A minibinder against the flagellar rod protein FlgB

The binder covers a largely helical surface of FlgB, a flagellar basal body rod protein, here from a Deltaproteobacteria bacterium. Along this surface, leucines, valines and alanines lie among charged and polar side chains. Binding predictions and structures throughout come from computation, and none has been measured.

Target sequence: MAGPTLFDTGLQTLQKAIELRQLRQQVIAGNVANADTPGYHPRRVDFEKELQQAVRQSAGVRKTRARHLGPGGGPDKVTPEVHLEPDAVNVDQEMTRLAENQILYEAAVQALNKKLGLLKYVAQGGR

Starting binder sequence: SEEEFAILDEIIYTIILIGDTDDKEKNKKIYKKIKKAYEEFAKENGPDDEIESMFDKLEKVVEGQ

Predicted structure:
């Protein structure tokens, strides 16, 4: 099997991105559902900064095989921040965000499936 | 191949970085950079329909919103 540390970090990152986008989808759908609720402020899920840091630890000059190759402080440690926006719900913006997050979720799932297929291909001797 | 795995990892990281950033110009630059890398990979190794489908999705997000 190709070096498991190289793919373990990438798989953890994809799995975390999928989880975070699922949460964001639920939050955006909740904002749309409450667009007419008096006093309701849209909720936002932020995770890109923390996820970007985790990716940076496994990519670029430091990307692979940090000494001892553990994913300490890696993608599995990313905790999303949920906060309230000051303005009321804008349904058109929320629907756009919902559509964008859906597309990126699907792309992440597709990328995960592709990466798993390549791992299987390598395990079978590159056929 | 090692080259195929490298380009796939770069695509995966690009997918993670694109999305909810408020810097659309940065997203476009990242998209163009990784698209060019894929095109050079595809010239030597042939196109990959699954990777091209991922780029279609990324393009919709980067160009649309």
């Amino acid at each position: 099997m190709a070096g498991p540390t190289l793919f373990d970090t990438g798989l953890q990152t994809l799995q975390k991105a999928i989880e975070l986008r699922q949460l964001r989808q639920q939050v955006i759908a909740g904002n749309v559902a409450n667009a007419d609720t008096p006093g309701y402020h849209p909720r936002r899920v932020d995770f890109e900064k923390e996820l970007q840091q985790a990716v940076r630890q496994s990519a670029g000059v430091r990307k692979t095989r940090a000494r001892h190759l553990g994913p300490g402080g890696g993608p599995d440690k990313v905790t999303p921040e949920v906060h309230l926006e000051p303005d009321a719900v804008n349904v058109d913006q929320e629907m756009t965000r919902l559509a964008e997050n859906q597309i990126l979720y699907e792309a992440a799932v597709q990328a995960l499936n592709k990466k798993l297929g390549l791992l299987k291909y390598v395990a079978q001797g590159g056929r | 191949s090692e080259e195929e795995f490298a380009i796939l990892d770069e695509i995966i990281y690009t997918i993670i970085l694109i999305g909810d950033t408020d810097d659309k110009e940065k997203n476009k630059k990242i998209y163009k950079k990784i698209k060019k890398a894929y095109e050079e990979f595809a010239k030597e190794n042939g196109p990959d329909d699954e990777i091209e489908s991922m780029f279609d999705k990324l393009e919709k997000v980067v160009e649309g919103q």

The 65-residue binder engages mainly through its first and third helices. On the first, Phe5 and Leu8 rest against the target's Leu118, Ile12 against its Leu14, and Ile16 against its Thr13 and Leu51. On the third, Met54, Lys57 and Val61 follow the target from Lys114 back to Ile103. Each candidate carries mutations in the binder and is compared with the parent, the best design up to that point.

The first candidate changes Ile16 to Thr, Leu17 to Gln, Lys26 to Phe and Leu58 to Lys. Predicted affinity falls sharply, and the starting design remains the parent. No reliable bound arrangement emerges. In the parent, Ile16 lies on the target's Thr13 and Leu51, and Leu17 on its Gln52. Losing nonpolar surface there may matter, though any of the four mutations could be responsible.

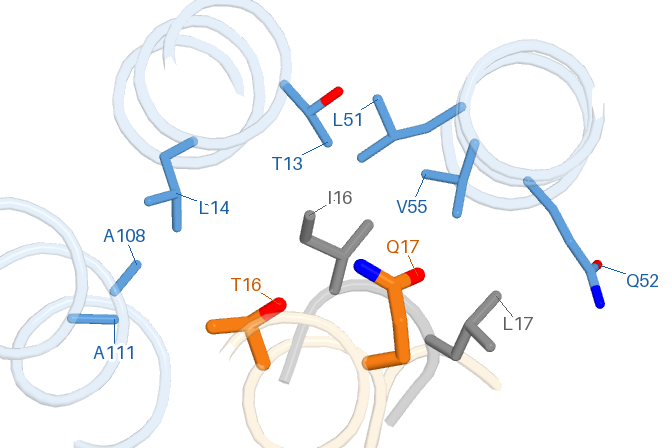
Ile16 to Thr and Leu17 to Gln, overlaid on the parent's pose near the target's Thr13, Leu51 and Gln52, with old side chains gray, new ones orange and target residues blue. These views use one predicted model apiece and draw its polar contacts as dashes; some don't hold up in repeat predictions, and the text doesn't count them.

Changing Ile16 to Leu and Asp20 to Ser gives a candidate that outperforms the parent in silico and replaces it. Leu16 settles against the target's Leu14, Ala17 and Ala108, with a backbone hydrogen bond to Arg21. Asp20 forms a salt bridge with the target's Arg24 but sits close to the like-charged Glu48. Neutral Ser20 holds Arg24 through a backbone hydrogen bond and touches Phe47 and Glu48, while the binder's Lys26 gains a salt bridge to Glu48. Relieved repulsion and a better nonpolar fit may both contribute.

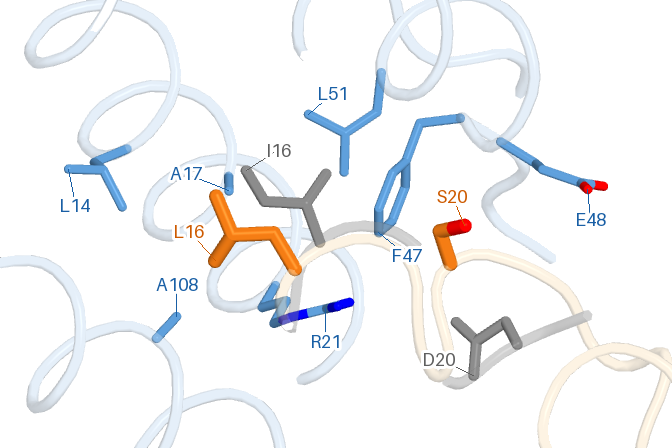
Ile16 to Leu and Asp20 to Ser, with the target's Leu14, Ala17, Arg21, Phe47 and Glu48.

With Glu2 to Tyr and Lys60 to Arg, predicted affinity is about the same, and the parent stays. Neither residue at position 2 has a lasting contact with FlgB. Arg60 reaches the target's Ile103, but the binder shifts and trades contacts along its first helix for no evident net gain.

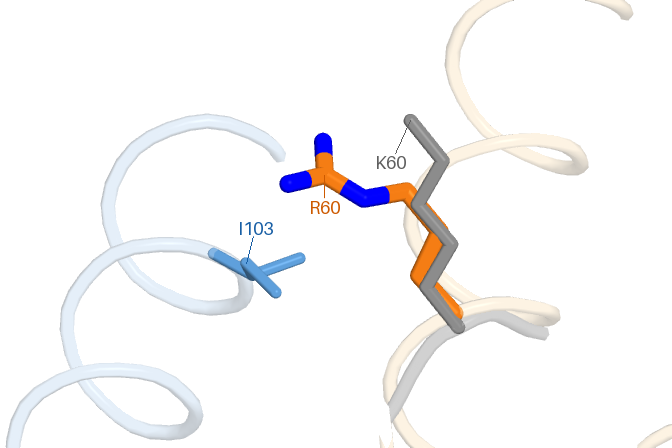
Lys60 to Arg beside the target's Ile103.

A candidate with Ser1 to Trp, Phe5 to Ala, Leu17 to Lys and Ser20 to Asn is strongly disfavored by the calculation. The Phe5 ring covers the target's Leu118 and Val122, whereas alanine only grazes Leu118 and Trp1 scarcely reaches Val122. Lys17 gives up the packing on the target's Leu51, and Asn20 lacks the hydrogen bond to Arg24. The binder shifts, plausibly because both ends of its first helix lose support.

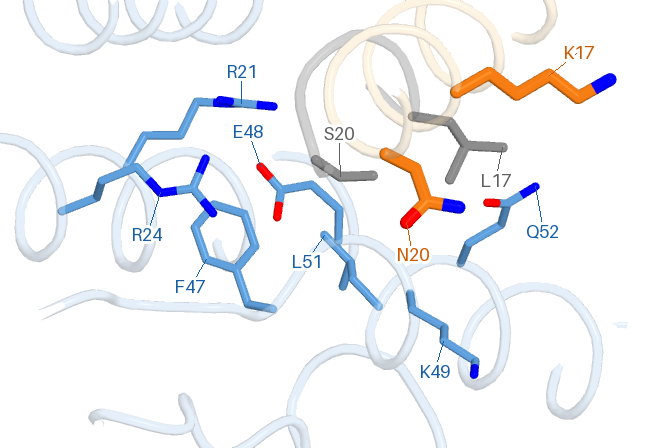
Ser20 to Asn and Leu17 to Lys, with the target's Arg24, Glu48, Leu51 and Gln52.

Next, Tyr13 goes to Leu and Glu50 to Phe. The result is expected to be a weaker binder. Leu13 retains most of the tyrosine's neighbors, exchanging the target's Val55 for Ala59. Phe50 still lies against the target's Lys114 but cannot form glutamate's salt bridge, and the binder's Ile51 and Met54 also lose that lysine. The missing charge pair is a likely, though unisolated, cause.

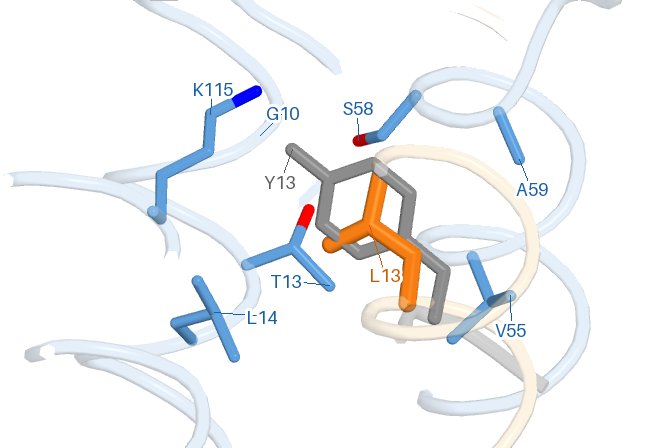
Tyr13 to Leu among the target's Gly10, Leu14, Val55, Ser58 and Ala59.

Phe5 to Tyr together with Leu17 to Asn underperforms in silico. Tyr5 keeps the target's Leu118 and Val122, adds Phe7 and hydrogen-bonds to the Leu118 backbone. Asn17 exchanges packing on the target's Leu51 and Gln52 for a hydrogen bond to Gln52, and the binder moves. New hydrogen bonds need not pay, since polar groups must shed water to form them.

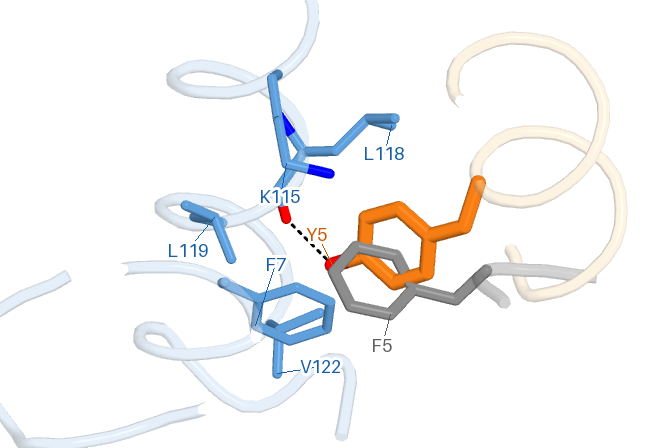
Phe5 to Tyr beside the target's Phe7, Leu118 and Val122.

Another candidate combines Glu4 to Leu, Ile15 to Leu, Glu50 to Asp and Met54 to Ile. Predicted affinity rises, and this becomes the parent. Two positions without a stable contact now have one: Leu4 meets the target's Leu118, and Leu15 its Ala107. Asp50 preserves the salt bridge to the target's Lys114, while Ile54 leaves that lysine but stays on Gln110 and Ala111. As the binder shifts, its Leu8 comes to lie along the target's Lys114 and Lys115. Broader nonpolar coverage may explain the gain, which belongs to the four mutations together.

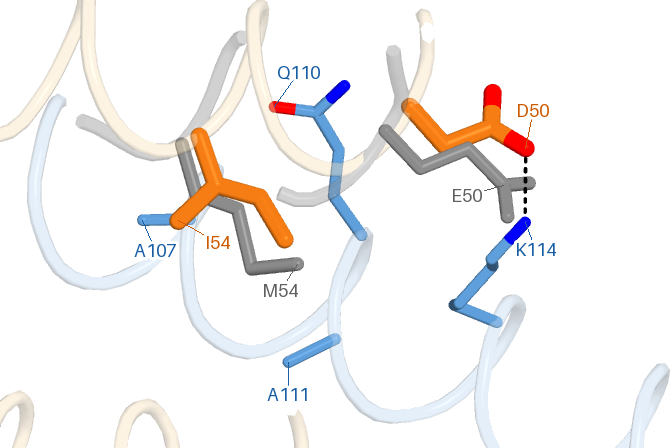
Met54 to Ile and Glu50 to Asp, with the target's Gln110, Ala111 and Lys114.

When Leu8 goes to Lys and Ile54 to Leu, predicted affinity decreases steeply. Leu8 can rest on the hydrocarbon stems of the target's Lys114 and Lys115; Lys8 brings a like charge and makes no lasting contact. Leu54 slides from the target's Ala111 toward Ala107, and in the shifted complex the binder's Leu4 loses Leu118. Repulsion at position 8 is a reasonable suspect.

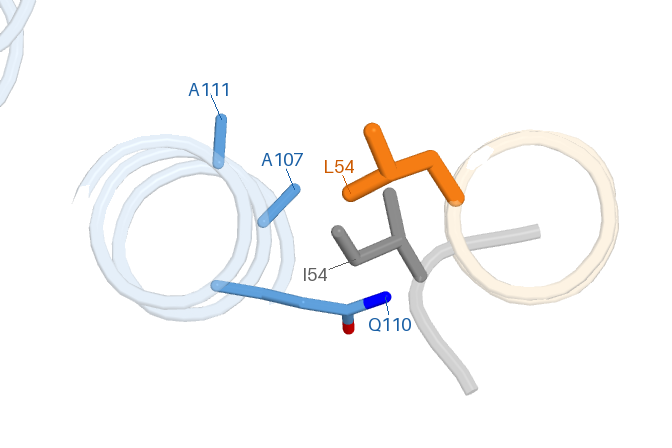
Ile54 to Leu near the target's Ala107, Gln110 and Ala111.

The set Phe5 to Trp, Leu8 to Met, Ile54 to Met and Val61 to Ala is expected to be a much weaker binder. The contacts explain little of this. Trp5 touches the same target residues as Phe5, and both methionines gain a neighbor. Only Ala61 loses one, the target's Ile103. Flexible methionines may cost more to hold in place, but a contact alone does not reveal the quality of the fit.

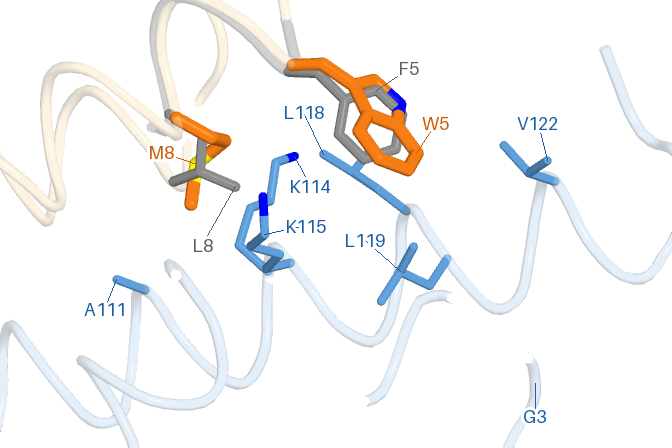
Phe5 to Trp and Leu8 to Met, with the target's Lys114, Lys115, Leu118, Leu119 and Val122.

Leu15 to Ile with Ile18 to Pro leaves predicted affinity essentially unchanged, and the parent is retained. Ile15 lets go of the target's Ala107, which the binder's Leu16 picks up as the complex rearranges. Ile18 only brushes the target's Leu104, whereas Pro18 lies against Gln52. Proline usually disturbs a helix and may be tolerated because this one is near its end.

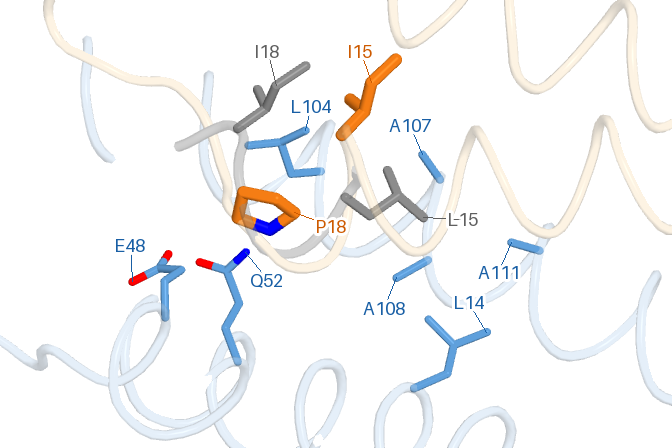
Leu15 to Ile and Ile18 to Pro, with the target's Gln52, Leu104 and Ala107.

For Leu16 to Tyr and Ile54 to Ser, the calculation strongly disfavors the candidate and finds no dependable placement on FlgB. In the parent, Leu16 now fits among the target's Thr13, Leu51 and Gln52, and Ile54 covers its Gln110 and Ala111. A bulky ring may crowd the first site while a small polar serine leaves the second underfilled, disturbing both helices at once.

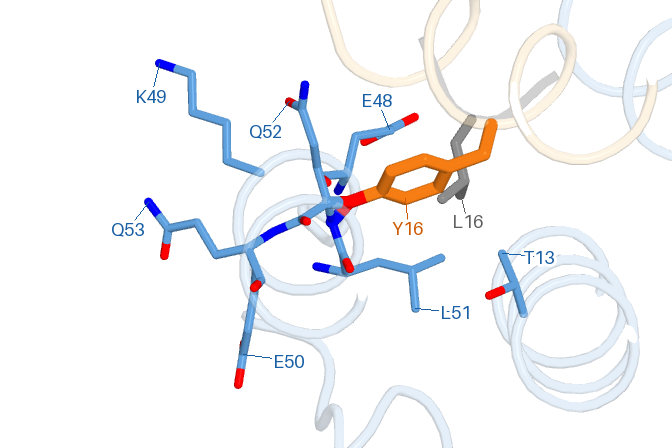
Leu16 to Tyr near the target's Thr13, Glu48, Leu51 and Gln52.

Glu2 to Tyr is then paired with Leu17 to Glu. Predicted affinity increases, and both mutations pass into the new parent. The contacts offer no clear reason: Tyr2 stays off the target, and Glu17 only skims the Gln52 that leucine rests on, although the binder's Ile12 gains the target's Gly10. Tyr2 brings no gain in its earlier pairing, which hints at Glu17, perhaps because a charged residue suits this interface edge.

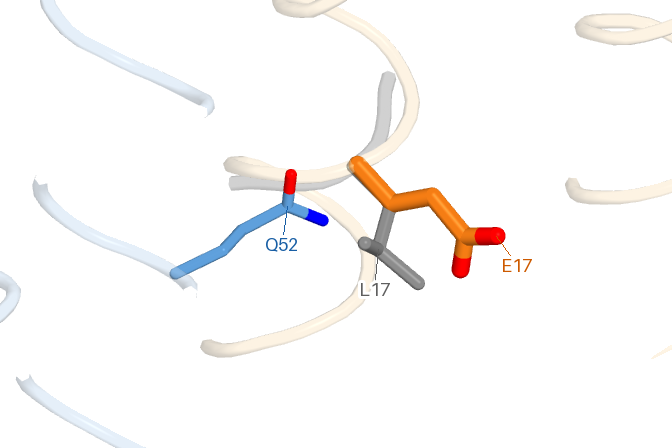
Leu17 to Glu beside the target's Gln52.

A candidate carrying Ile12 to Glu, Leu16 to Gly, Ile54 to Val and Leu58 to Met underperforms by a wide margin in silico. Of the target's Gly10, Thr13 and Leu14, Glu12 keeps only Leu14, placing a charge beside a nonpolar side chain. Gly16 vacates the site by the target's Leu51, Val54 loses Ala111, and Met58 has no stable partner. These losses probably compound, and glycine may also loosen the helix.

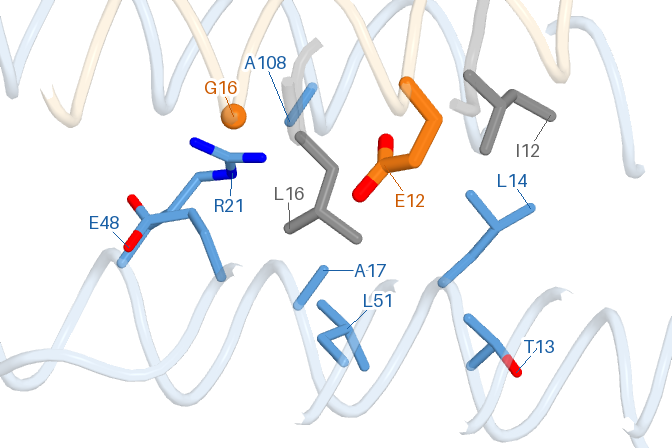
Ile12 to Glu and Leu16 to Gly, with the target's Thr13, Leu14, Arg21 and Leu51.

Predicted affinity falls with Leu15 to Phe and Leu16 to Phe. Phe15 still meets the target's Ala107, and Phe16 adds Ala17 to the neighbors of leucine. Since no partner is lost, the contacts leave the decline unexplained; two rigid rings may simply fit less comfortably between the helices.

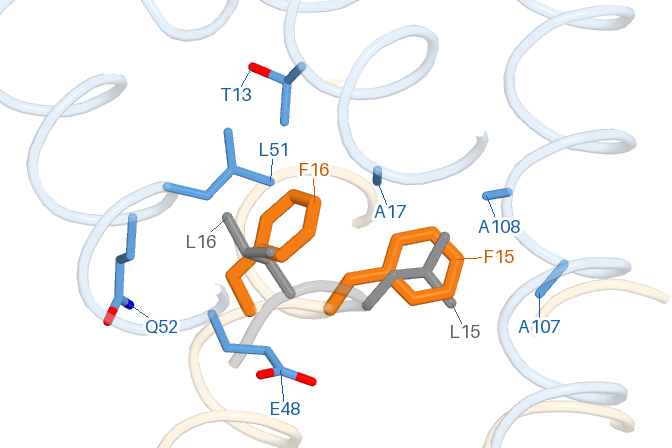
Leu16 to Phe and Leu15 to Phe, with the target's Thr13, Ala17, Leu51 and Ala107.

The combination of Leu4 to Met, Leu8 to Ala, Glu17 to Asp and Val61 to Ala is expected to bind far more weakly. Ala8 is too short to lie along the target's Lys114 and Lys115. Met4 does reach Lys114, Asp17 hydrogen-bonds to the target's Gln52, and Ala61 keeps Ile103 and Leu104, although the binder's Lys57 loses Ile103. Thinner packing at positions 8 and 61 is a plausible cause.

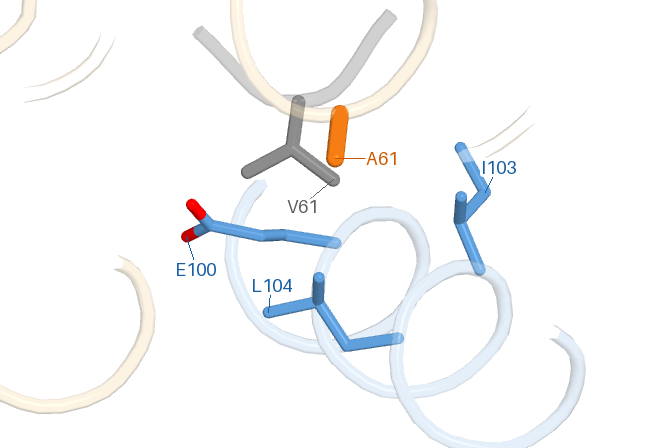
Val61 to Ala near the target's Glu100, Ile103 and Leu104.

With Ile12 to Ser and Leu16 to Gln, the candidate performs much like the parent in silico and is not adopted. Ser12 keeps the target's Leu14 but loses Gly10 and Thr13. Gln16 is long enough to stay on the target's Leu51 while hydrogen-bonding to Arg21, which may offset the lost packing. Neither position, it appears, strictly requires a nonpolar side chain.

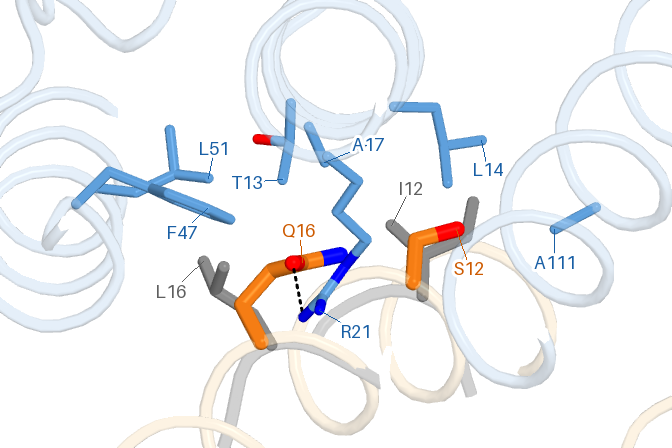
Leu16 to Gln and Ile12 to Ser, with the target's Thr13, Leu14, Arg21 and Leu51.

Tyr13 to Asn with Leu16 to Ile is neither favored nor disfavored by the calculation, so the parent stands. Asn13 loses the target's Gly10 and hardly reaches Val55, while Ile16 keeps leucine's packing partners and adds Glu48. The tyrosine ring may be dispensable, unless isoleucine compensates for it.

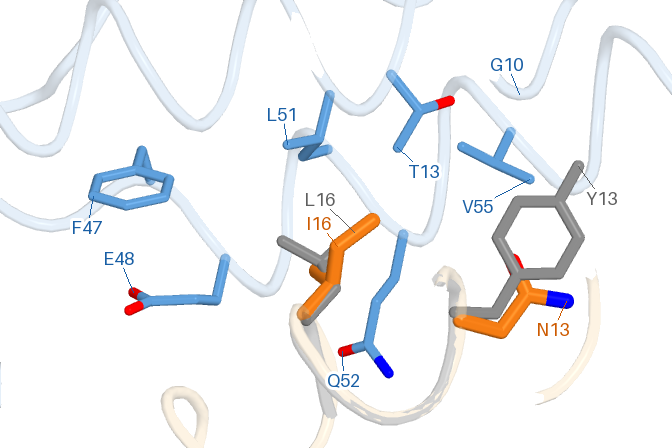
Leu16 to Ile and Tyr13 to Asn, with the target's Gly10, Glu48, Leu51 and Val55.

Changing Gly19 to Tyr and Asp22 to Trp makes predicted affinity decrease markedly. Tyr19 presses on the target's Glu48 and Leu104, which glycine only approaches. Trp22 removes a like-charge encounter with the target's Glu100 but also the salt bridge to Arg97, and gains almost no contact. Crowding, the lost charge pair or both could be responsible.

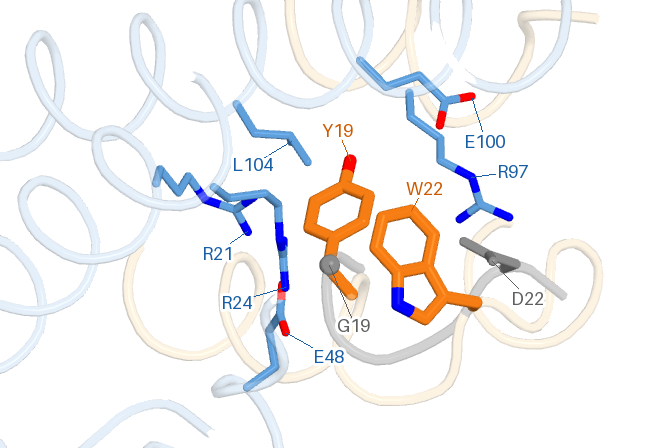
Gly19 to Tyr and Asp22 to Trp, with the target's Glu48, Arg97, Glu100 and Leu104.

The best design overall is the parent formed by Glu2 to Tyr and Leu17 to Glu. It also inherits Leu4, Leu15, Leu16, Ser20, Asp50 and Ile54. Its interface is modelled with confidence, and it is expected to be a much stronger binder than the starting design.

Final binder sequence: SYELFAILDEIIYTLLEIGSTDDKEKNKKIYKKIKKAYEEFAKENGPDDDIESIFDKLEKVVEGQ

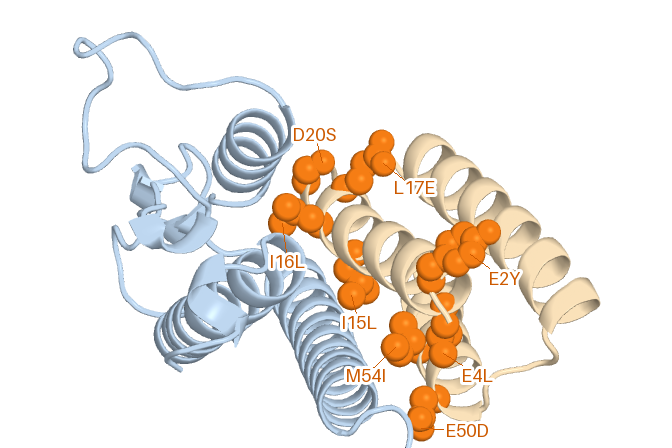
The whole final complex, with the target pale blue, the binder pale orange and side chains that differ from the start as orange spheres.

On FlgB, the predictions favor two helices with closely fitted nonpolar side chains, though mutations made in groups leave individual roles uncertain. The binder's Leu4 and Phe5 cover the patch around the target's Leu118, and Leu8 lies along Lys114 and Lys115. Binder position 16 suits a medium-sized side chain against the target's Leu51: leucine, isoleucine or glutamine. On the third helix, Ile54 over the target's Ala111 and Val61 over Ile103 and Leu104 are preferred. Binder positions 12, 13 and 15 appear more forgiving.

Around this core, the favored design sets Asp9 opposite the target's Lys115, Asp48 and Asp50 opposite Lys114, and Asp22 opposite Arg97, with a small neutral residue at position 20 beside the target's Glu48. The calculations argue against aromatic rings at binder positions 15, 16 and 19, charges at 8 and 12, shortened side chains at 5, 8, 54 and 61, and trading acidic residues that form salt bridges for bulky nonpolar ones.